The target is a helix-turn-helix domain-containing protein from Shewanella.

Target sequence: MTDFGTRLRDERIKLGLSQTEFGGHGGVRKNTQSKYETNERAPDALYLAKVAKIGVDVQYVLTGEPRAEANEDVAELLAHWNRLNGAQRSILMMLITELTTNQNGFNK

Starting nanobody (VHH), numbered sequentially along the chain: QVQLVESGGGLVQPGGRLRLSCAASGFIFSLYFMQWYRQSPGTERELVAAINPDGSSTDYGDSVKGRFTISRDNAKTTVYLEMNSLKPEDTATYYCSALNSGSVYWGRGTQVTVSS

Structure prediction before any mutation:
């Protein structure tokens, strides 16, 4: 409850939309959108599904935790990983383990 | 460096059609929502269309539903706006935008003018 409305407002401002325009994409009028942003009223799942279509990070709004795919380095690594077969992945994991064990072995 | 470069704007008569393109570089295009906005002098900016990263979901502003179609080609890192049945009210600067949870990028805009 605390911060849900603020996070929703943050997403609207990030998109550069007024409460009227943003609310319209969620299927609600300005007054209802304002109530969501002040935590006076909670939106339902259908509203959240609609605003997700215009790029709202619904996980962030609901939990405060942004989607993991926002980290481009991790996303790029996963894209390369997905192209590897099991043998290649095993070799890569052996290398990663060696590199991180040597770097992280200082105090563990 | 991030770049979004719109093209395809111009002058067209009412009832005409245009195809806008936005060429993107400098980020992992397939991770971003792509959007088209428009703005006329003296009005608020309007979200015209949005498409999710893999292209499976689209959304449109009420004023353009049924006339405009957003699409993307992730191999060419380009998003498109097909505009049909153009009206004088569609006259605006059209901006391409790229969005994820941490970043928002904007293009420079391309002018569309619908006039007799």
């Amino acid at each position: 409850m605390t911060d849900f409305g603020t996070r929703l407002r943050d997403e609207r401002i990030k998109l550069g939309l007024s409460q009227t325009e943003f609310g319209g994409h969620g299927g609600v009028r300005k007054n209802t959108q304002s109530k969501y942003e002040t935590n006076e009223r909670a939106p339902d799942a259908l509203y959240l599904a609609k605003v997700a279509k215009i790029g709202v990070d619904v996980q962030y709004v609901l939990t405060g935790e942004p989607r993991a795919e926002a980290n481009e380095d991790v996303a790029e690594l996963l894209a390369h990983w997905n192209r590897l077969n099991g043998a290649q992945r095993s070799i890569l994991m052996m290398l990663i383990t060696e590199l991180t064990t040597n770097q992280n072995g200082f105090n563990k | 460096q991030v770049q979004l470069v719109e093209s395809g704007g111009g002058l067209v008569q009412p009832g005409g059609r245009l195809r806008l393109s936005c060429a993107a570089s400098g980020f992992i295009f397939s991770l971003y929502f792509m959007q088209w906005y428009r703005q006329s002098p003296g009005t608020e900016r309007e979200l015209v269309a949005a498409i999710n990263p893999d292209g499976s979901s689209t959304d449109y502003g009420d004023s353009v539903k049924g006339r405009f179609t957003i699409s993307r080609d992730n191999a060419k890192t380009t998003v498109y706006l097909e505009m049909n049945s153009l009206k004088p009210e569609d006259t605006a600067t059209y901006y391409c935008s790229a969005l994820n949870s941490g970043s928002v990028y904007w293009g420079r805009g391309t002018q569309v003018t619908v006039s007799s």

Every structure and binding outcome below is computed, and none is measured.

## Step 1: Q35F+V104E

With Q35F+V104E, the modelled complex seems far more loosely bound. In the parent sequence, Q35 in CDR1 hydrogen-bonds to the backbone of target I54, and V104 in CDR3 packs against target K14. Phenylalanine cannot make that bond, and glutamate replaces a nonpolar contact with a charge. The variant has no reliable pose, so either change could be responsible. Both are dropped.

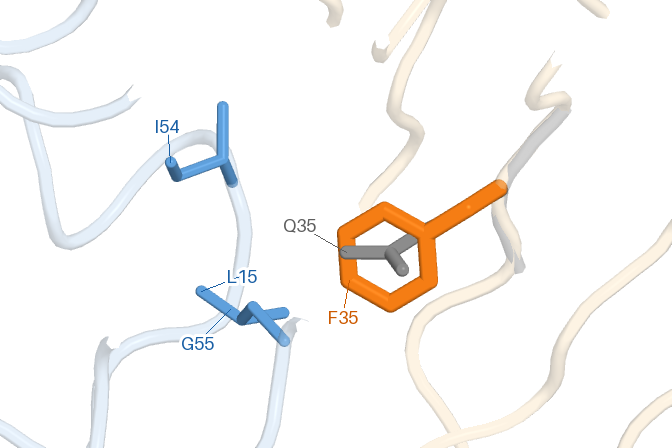
Q35F overlaid on the parent's pose near target L15, I54 and G55, with the old side chain gray, the new one orange and target residues blue. Throughout, dashed lines are the polar contacts of just the one model drawn; only those that persist from model to model count as bonds in the text.

## Step 2: I28F+D59E

Here is the call for I28F+D59E: predicted binding is down. In CDR1, I28 rests on target E72 and E76, whereas F28 keeps only E76. In CDR2, E59 still lies against target K53 and I54 but lacks the hydrogen bond from D59 to target H25. The charge is unchanged, which suggests that length matters here. The parent sequence stands.

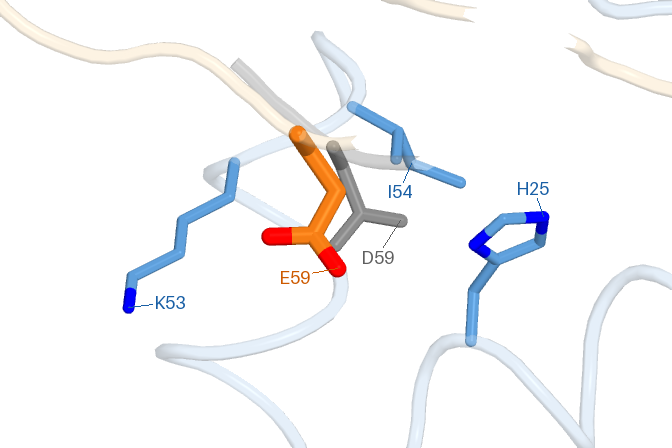
D59E beside target H25, K53 and I54.

## Step 3: L31H+N100E

All told, the L31H+N100E variant is predicted to bind the target much more weakly. L31 in CDR1 covers target A75, and the backbone of N100 in CDR3 hydrogen-bonds to target K14. Histidine may suit a nonpolar helix surface poorly, and glutamate adds charge near an acidic stretch of the target. Without a dependable pose these remain guesses, and neither mutation is kept.

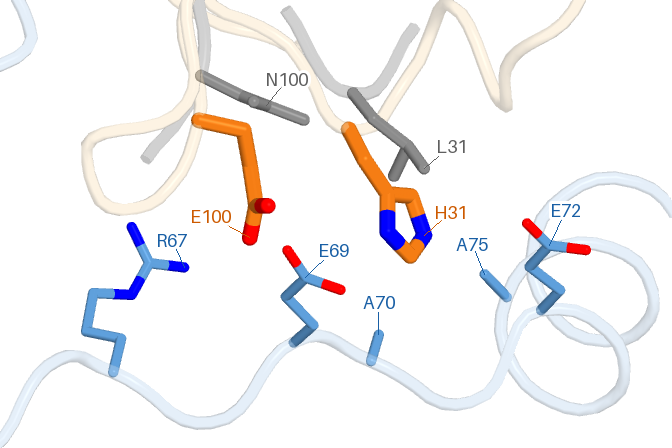
L31H+N100E with target R67, E69, A70, E72 and A75.

## Step 4: F33Y+S57N

With F33Y+S57N, the predicted complex seems more loosely bound. In CDR1, Y33 keeps the packing of F33 on target I54 and G55 and adds a hydrogen bond to the backbone of target A52. In CDR2, N57 only grazes target K53, as S57 does. Binder S101 also gains contact with target A70. These contacts do not explain the decline, and the pair is discarded.

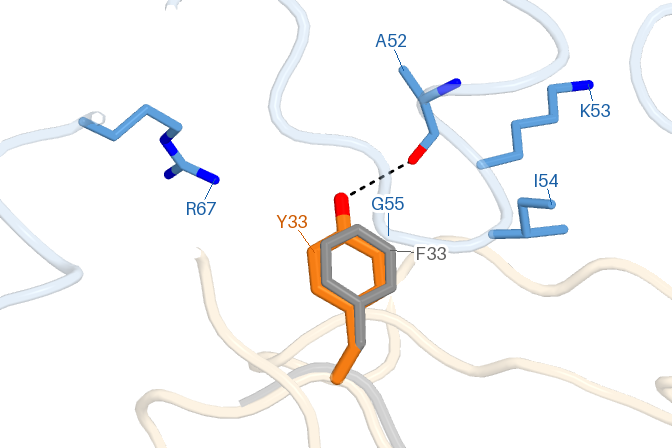
F33Y beside target A52, K53, I54 and G55.

## Step 5: F27H+V104I

For F27H+V104I, the call is that predicted binding is up. F27 in CDR1 hardly reaches target E72, but H27 hydrogen-bonds to target E76 and packs against E76 and H80. A polar ring plausibly suits this polar part of the helix. Binder I28 trades target E72 for A79, and binder L31 gains target L78 and A79.

In CDR3, I104 only brushes target K14 and L15, and binder N100 loses its backbone bond to K14. The new contacts point toward CDR1, though neither mutation is tested alone. This variant becomes the parent sequence.

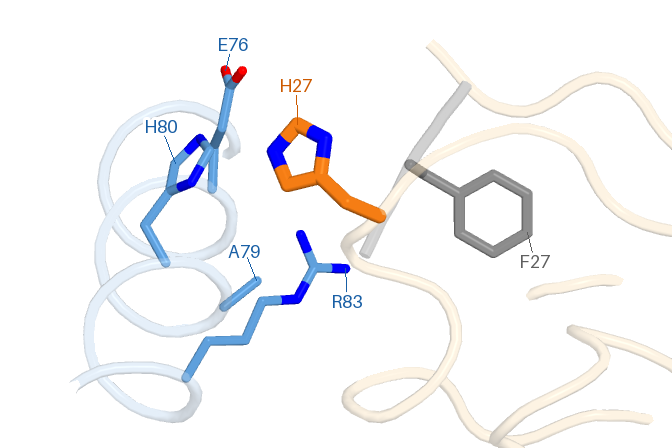
F27H near target E76, A79 and H80, with the old binder overlaid on the new pose.

## Step 6: L99R+G102F

Overall, the L99R+G102F variant is expected to bind far more weakly. Both positions lie in CDR3, where L99 packs against target K14, L15 and G55, and G102 skims target K14 and A70. Arginine brings positive charge toward a lysine, while phenylalanine may crowd the loop. No convincing pose emerges to test either idea, and the parent sequence is retained.

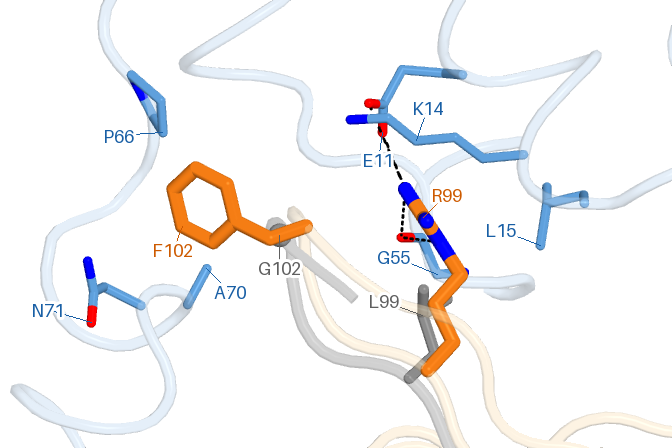
L99R+G102F with target K14, L15, G55 and A70.

## Step 7: A50D+S101H

With A50D+S101H, the computed complex seems much looser, and its pose is uncertain. A50 in CDR2 sits against target I54, a hydrophobic neighbor likely to disfavor aspartate. S101 in CDR3 bonds to target K14 through its backbone, hydrogen-bonds to target D57, and packs on D57 and A70. Whether histidine could take over those contacts is unresolved. Neither mutation carries forward.

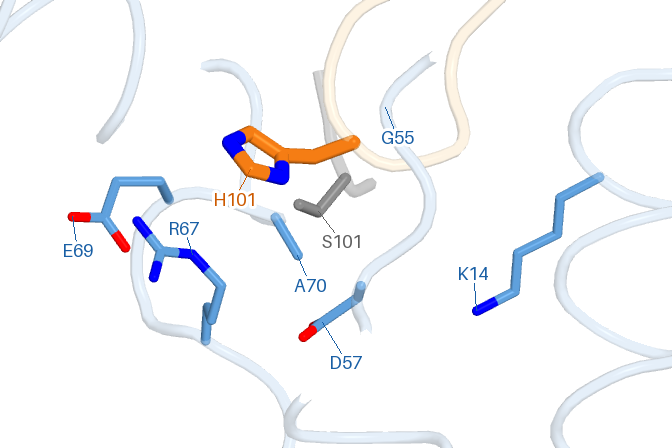
S101H among target K14, D57, R67 and A70.

## Step 8: A50D+D59E

The call for A50D+D59E is that predicted binding is sharply down. Both CDR2 positions touch target I54 in the parent sequence, and D59 also bonds to target H25. D59E allows a pose in step 2, whereas neither A50D variant yields a credible one. That casts suspicion on placing a charge against I54 from position 50. The pair is set aside.

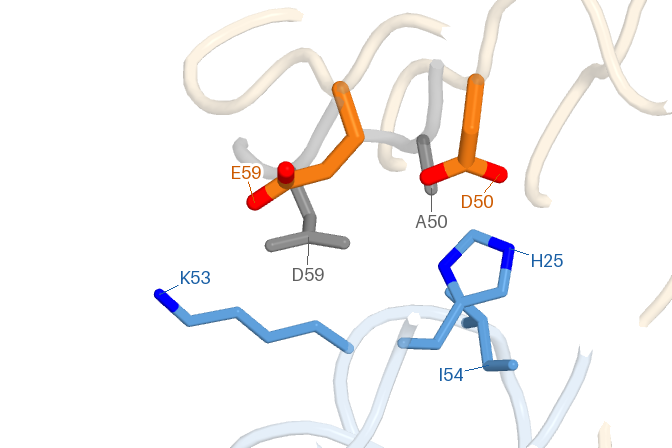
A50D+D59E beside target H25, K53 and I54.

## Step 9: S57A+I104L

Taken together, S57A+I104L is predicted to bind the target much more weakly. A57 in CDR2 gives up the faint contact of S57 with target K53, and L104 in CDR3 brushes target K14 but no longer L15. Binder F33 loses its packing on target I54, as does framework Y37 on target L15. These modest changes do not readily explain so large a drop. The parent sequence stays.

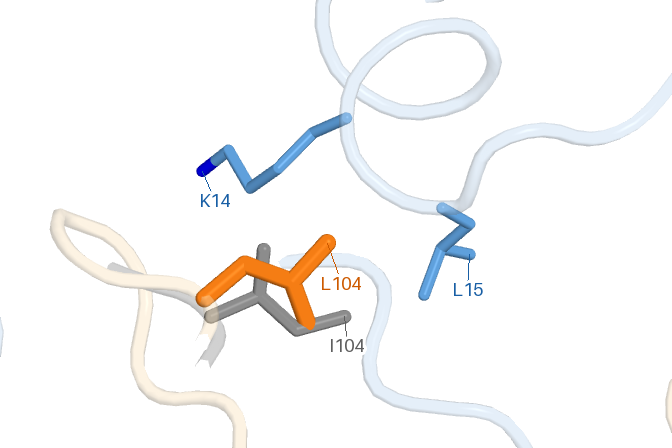
I104L beside target K14 and L15.

## Step 10: N100G+S101K

With N100G+S101K, the modelled complex seems far less tightly bound. In the parent's CDR3, N100 hydrogen-bonds to the backbone of target E69, and S101 bonds to target K14 and D57. Glycine removes a side chain and may loosen the loop. Lysine could pair with target D57, but would also approach the positive K14 and R67. No trustworthy pose results, and both mutations are dropped.

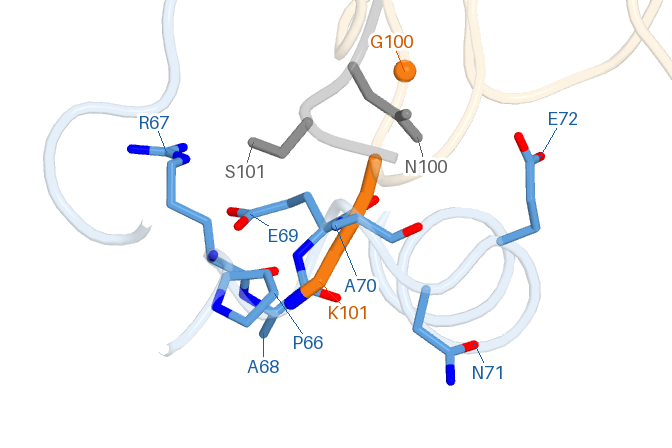
N100G+S101K overlaid on the parent's pose near target R67, E69 and A70.

## Step 11: D59R+Y105A

Here is the call for D59R+Y105A: expected binding is far down, with no settled pose. In CDR2, arginine reverses the charge of the residue that bonds to target H25 and lies against target K53. In CDR3, alanine removes the hydrogen bond from Y105 to target E72. Either could be costly, and the parent sequence is unchanged.

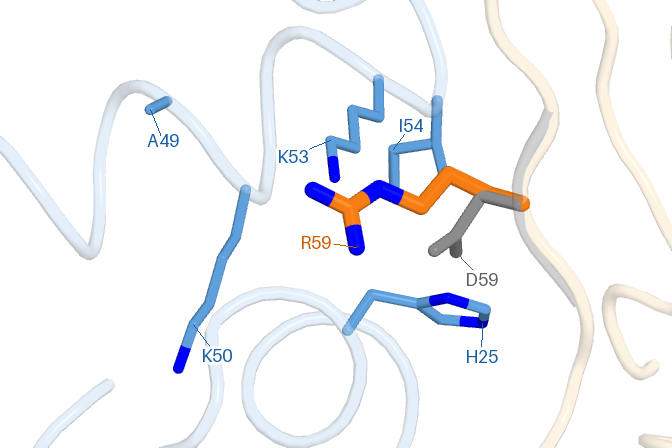
D59R overlaid on the parent's pose near target H25, K53 and I54.

## Step 12: S101G+I104V

All told, the S101G+I104V variant is predicted to bind the target more strongly. In CDR3, G101 gives up the serine's contacts with target D57 and A70 but keeps the backbone bond to target K14. The restored V104 packs against K14, which I104 only brushes.

Binder N100 gains a backbone bond to target R67. In the framework, L47 gains one to target H25, and E46 meets target E21. Binder F33 loses its packing on target I54, while Y37 and L99 lose theirs on target L15. A small reseating of the binder may underlie the gain. This is the new parent sequence.

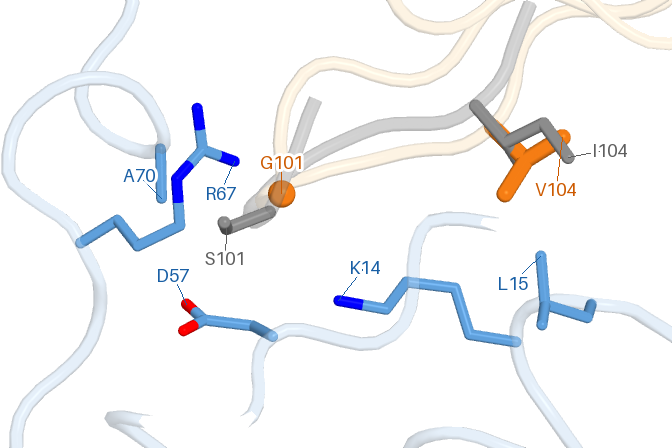
S101G+I104V with target K14, L15, D57, R67 and A70.

## Step 13: F33Y+G101M

With F33Y+G101M, the predicted complex seems much more loosely bound. Y33 in CDR1 touches target G55, just as F33 does. M101 in CDR3 keeps the backbone bond to target K14 and adds packing on target D57 and A70. Elsewhere, binder E46, D59 and N100 lose contacts with target E21, K53 and R67, respectively. F33Y also appears in step 4's decline, but always with a partner, so the cause stays open. Neither mutation is kept.

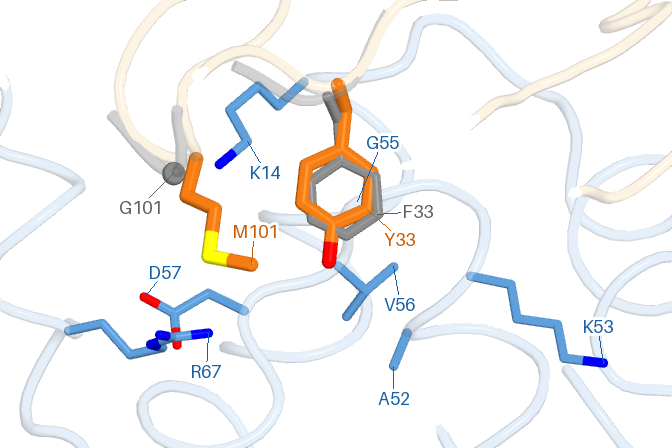
F33Y+G101M with target K14, G55, D57 and R67.

## Step 14: D59R+Y105W

For D59R+Y105W, the call is that computed binding is steeply down. Tryptophan keeps an aromatic ring in CDR3 but lacks the hydroxyl available to Y105 for bonding to target E72. As in step 11, the pose is unreliable, and R59 in CDR2 may be repelled by target K53. Both steps also remove Y105, so the effects cannot be separated. The parent sequence holds.

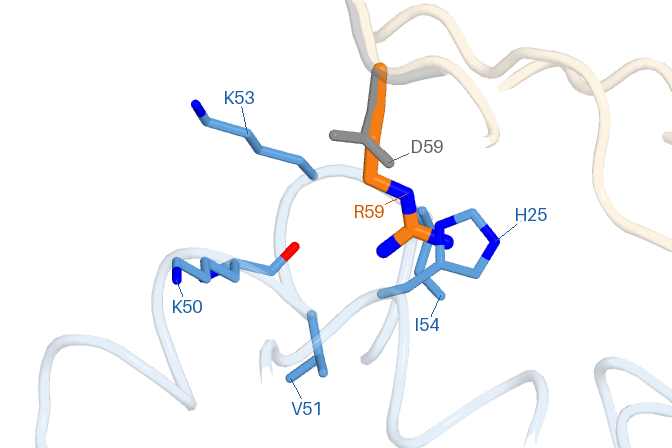
D59R overlaid on the parent's pose beside target H25, K50, K53 and I54.

## Step 15: Q35L+D59T

On the whole, the Q35L+D59T variant is expected to bind far more weakly. Leucine in CDR1 cannot reproduce the bond from Q35 to the backbone of target I54. Threonine in CDR2 removes the carboxylate that serves target H25. No dependable pose is found, consistent with these polar contacts helping to position the binder. Both mutations are discarded.

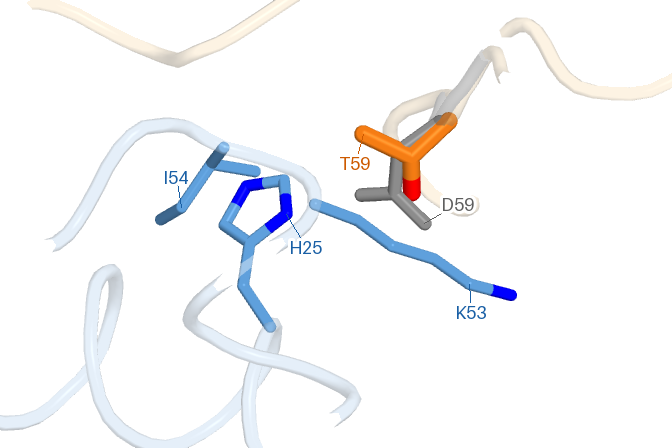
D59T overlaid on the parent's pose near target H25, K53 and I54.

## Step 16: F33W+D59E

With F33W+D59E, the modelled complex seems far looser. W33 in CDR1 extends beyond target G55 to A52 and K53. E59 in CDR2 keeps target I54 but loses K53 and the bond to H25, and framework L47 loses its backbone bond to H25 too. The broader ring contact apparently does not make up for these losses. The parent sequence remains.

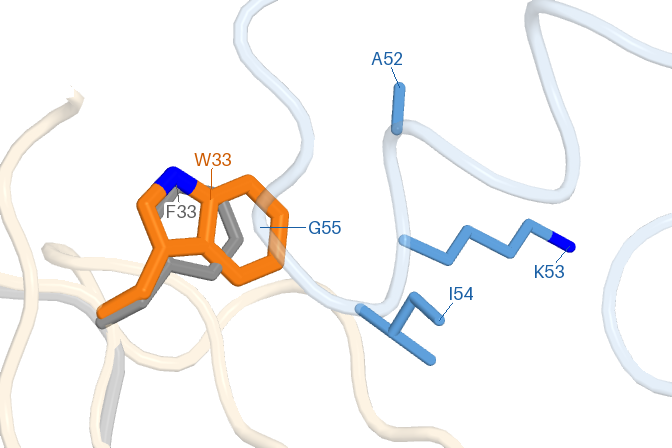
F33W beside target A52, K53, I54 and G55.

## Step 17: L31M+G101Y

Here is the call for L31M+G101Y: predicted binding is up. M31 in CDR1 stays on target L78 and A79 but releases A75. Y101 in CDR3 keeps the backbone bond to target K14 and packs against target G55, V56, D57, R67 and A70. Its flat ring may fill this site better than the methionine of step 13, although the partner mutations differ. Binder D59 loses target K53 and binder N100 loses its bond to target R67, so those contacts appear dispensable. Both mutations are kept.

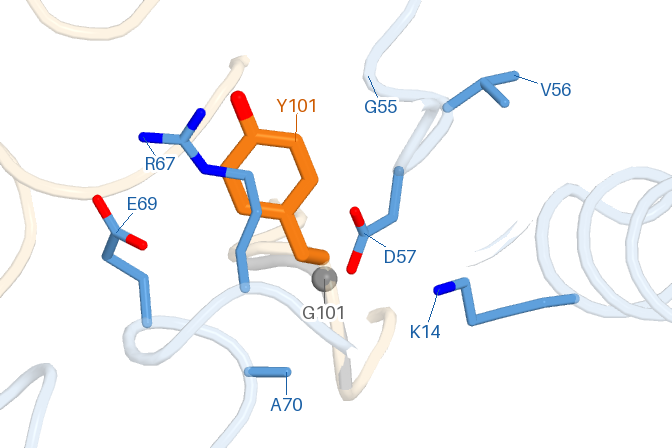
G101Y among target K14, G55, V56, D57, R67 and A70.

## The resulting design

The step 17 variant is the best overall. It differs from the start by F27H+L31M+S101Y and is predicted to bind far better, with a confidently modelled interface.

Final sequence: QVQLVESGGGLVQPGGRLRLSCAASGHIFSMYFMQWYRQSPGTERELVAAINPDGSSTDYGDSVKGRFTISRDNAKTTVYLEMNSLKPEDTATYYCSALNYGSVYWGRGTQVTVSS

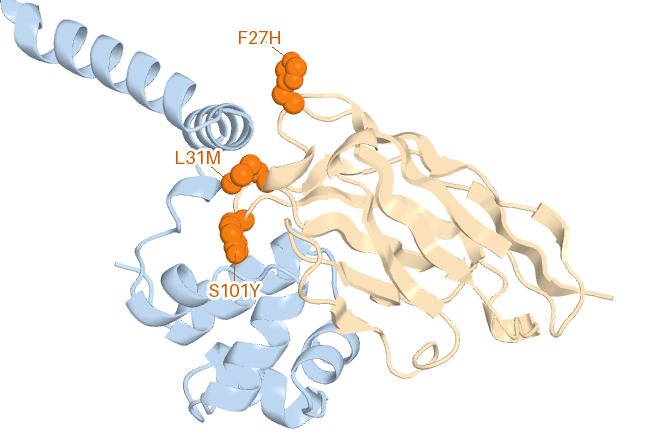
The whole final complex, with the target pale blue, the binder pale orange and side chains that differ from the start as orange spheres.

## What this target wants

Because mutations come in pairs, each preference is an inference. On the target helix spanning A75 to H80, the predictions favor histidine at binder position 27 and nonpolar side chains at 28 and 31. In CDR3, they favor a backbone bond from position 101 to target K14, best accompanied by a tyrosine ring across target G55 to D57, R67 and A70. The best design also keeps binder L99 on target G55, V104 on K14, N100 bonded to E69 and Y105 bonded to E72.

Around target I54, G55 and H25, the predictions favor binder F33, a small nonpolar A50, and hydrogen bonds from Q35 and the short, acidic D59. The framework contributes too, though it is never varied: binder Y37 bonds to target L15, E44 to S18, and L47 packs on L17, H25 and I54. Binder E44 and E46 both sit near the like-charged target E21, a possible liability.

The predictions disfavor replacing binder Q35, D59 or Y105, enlarging F33, or putting charge at the nonpolar positions 50, 99 and 104. Added contacts alone are a poor guide, since several variants gain them and are still predicted to bind more weakly.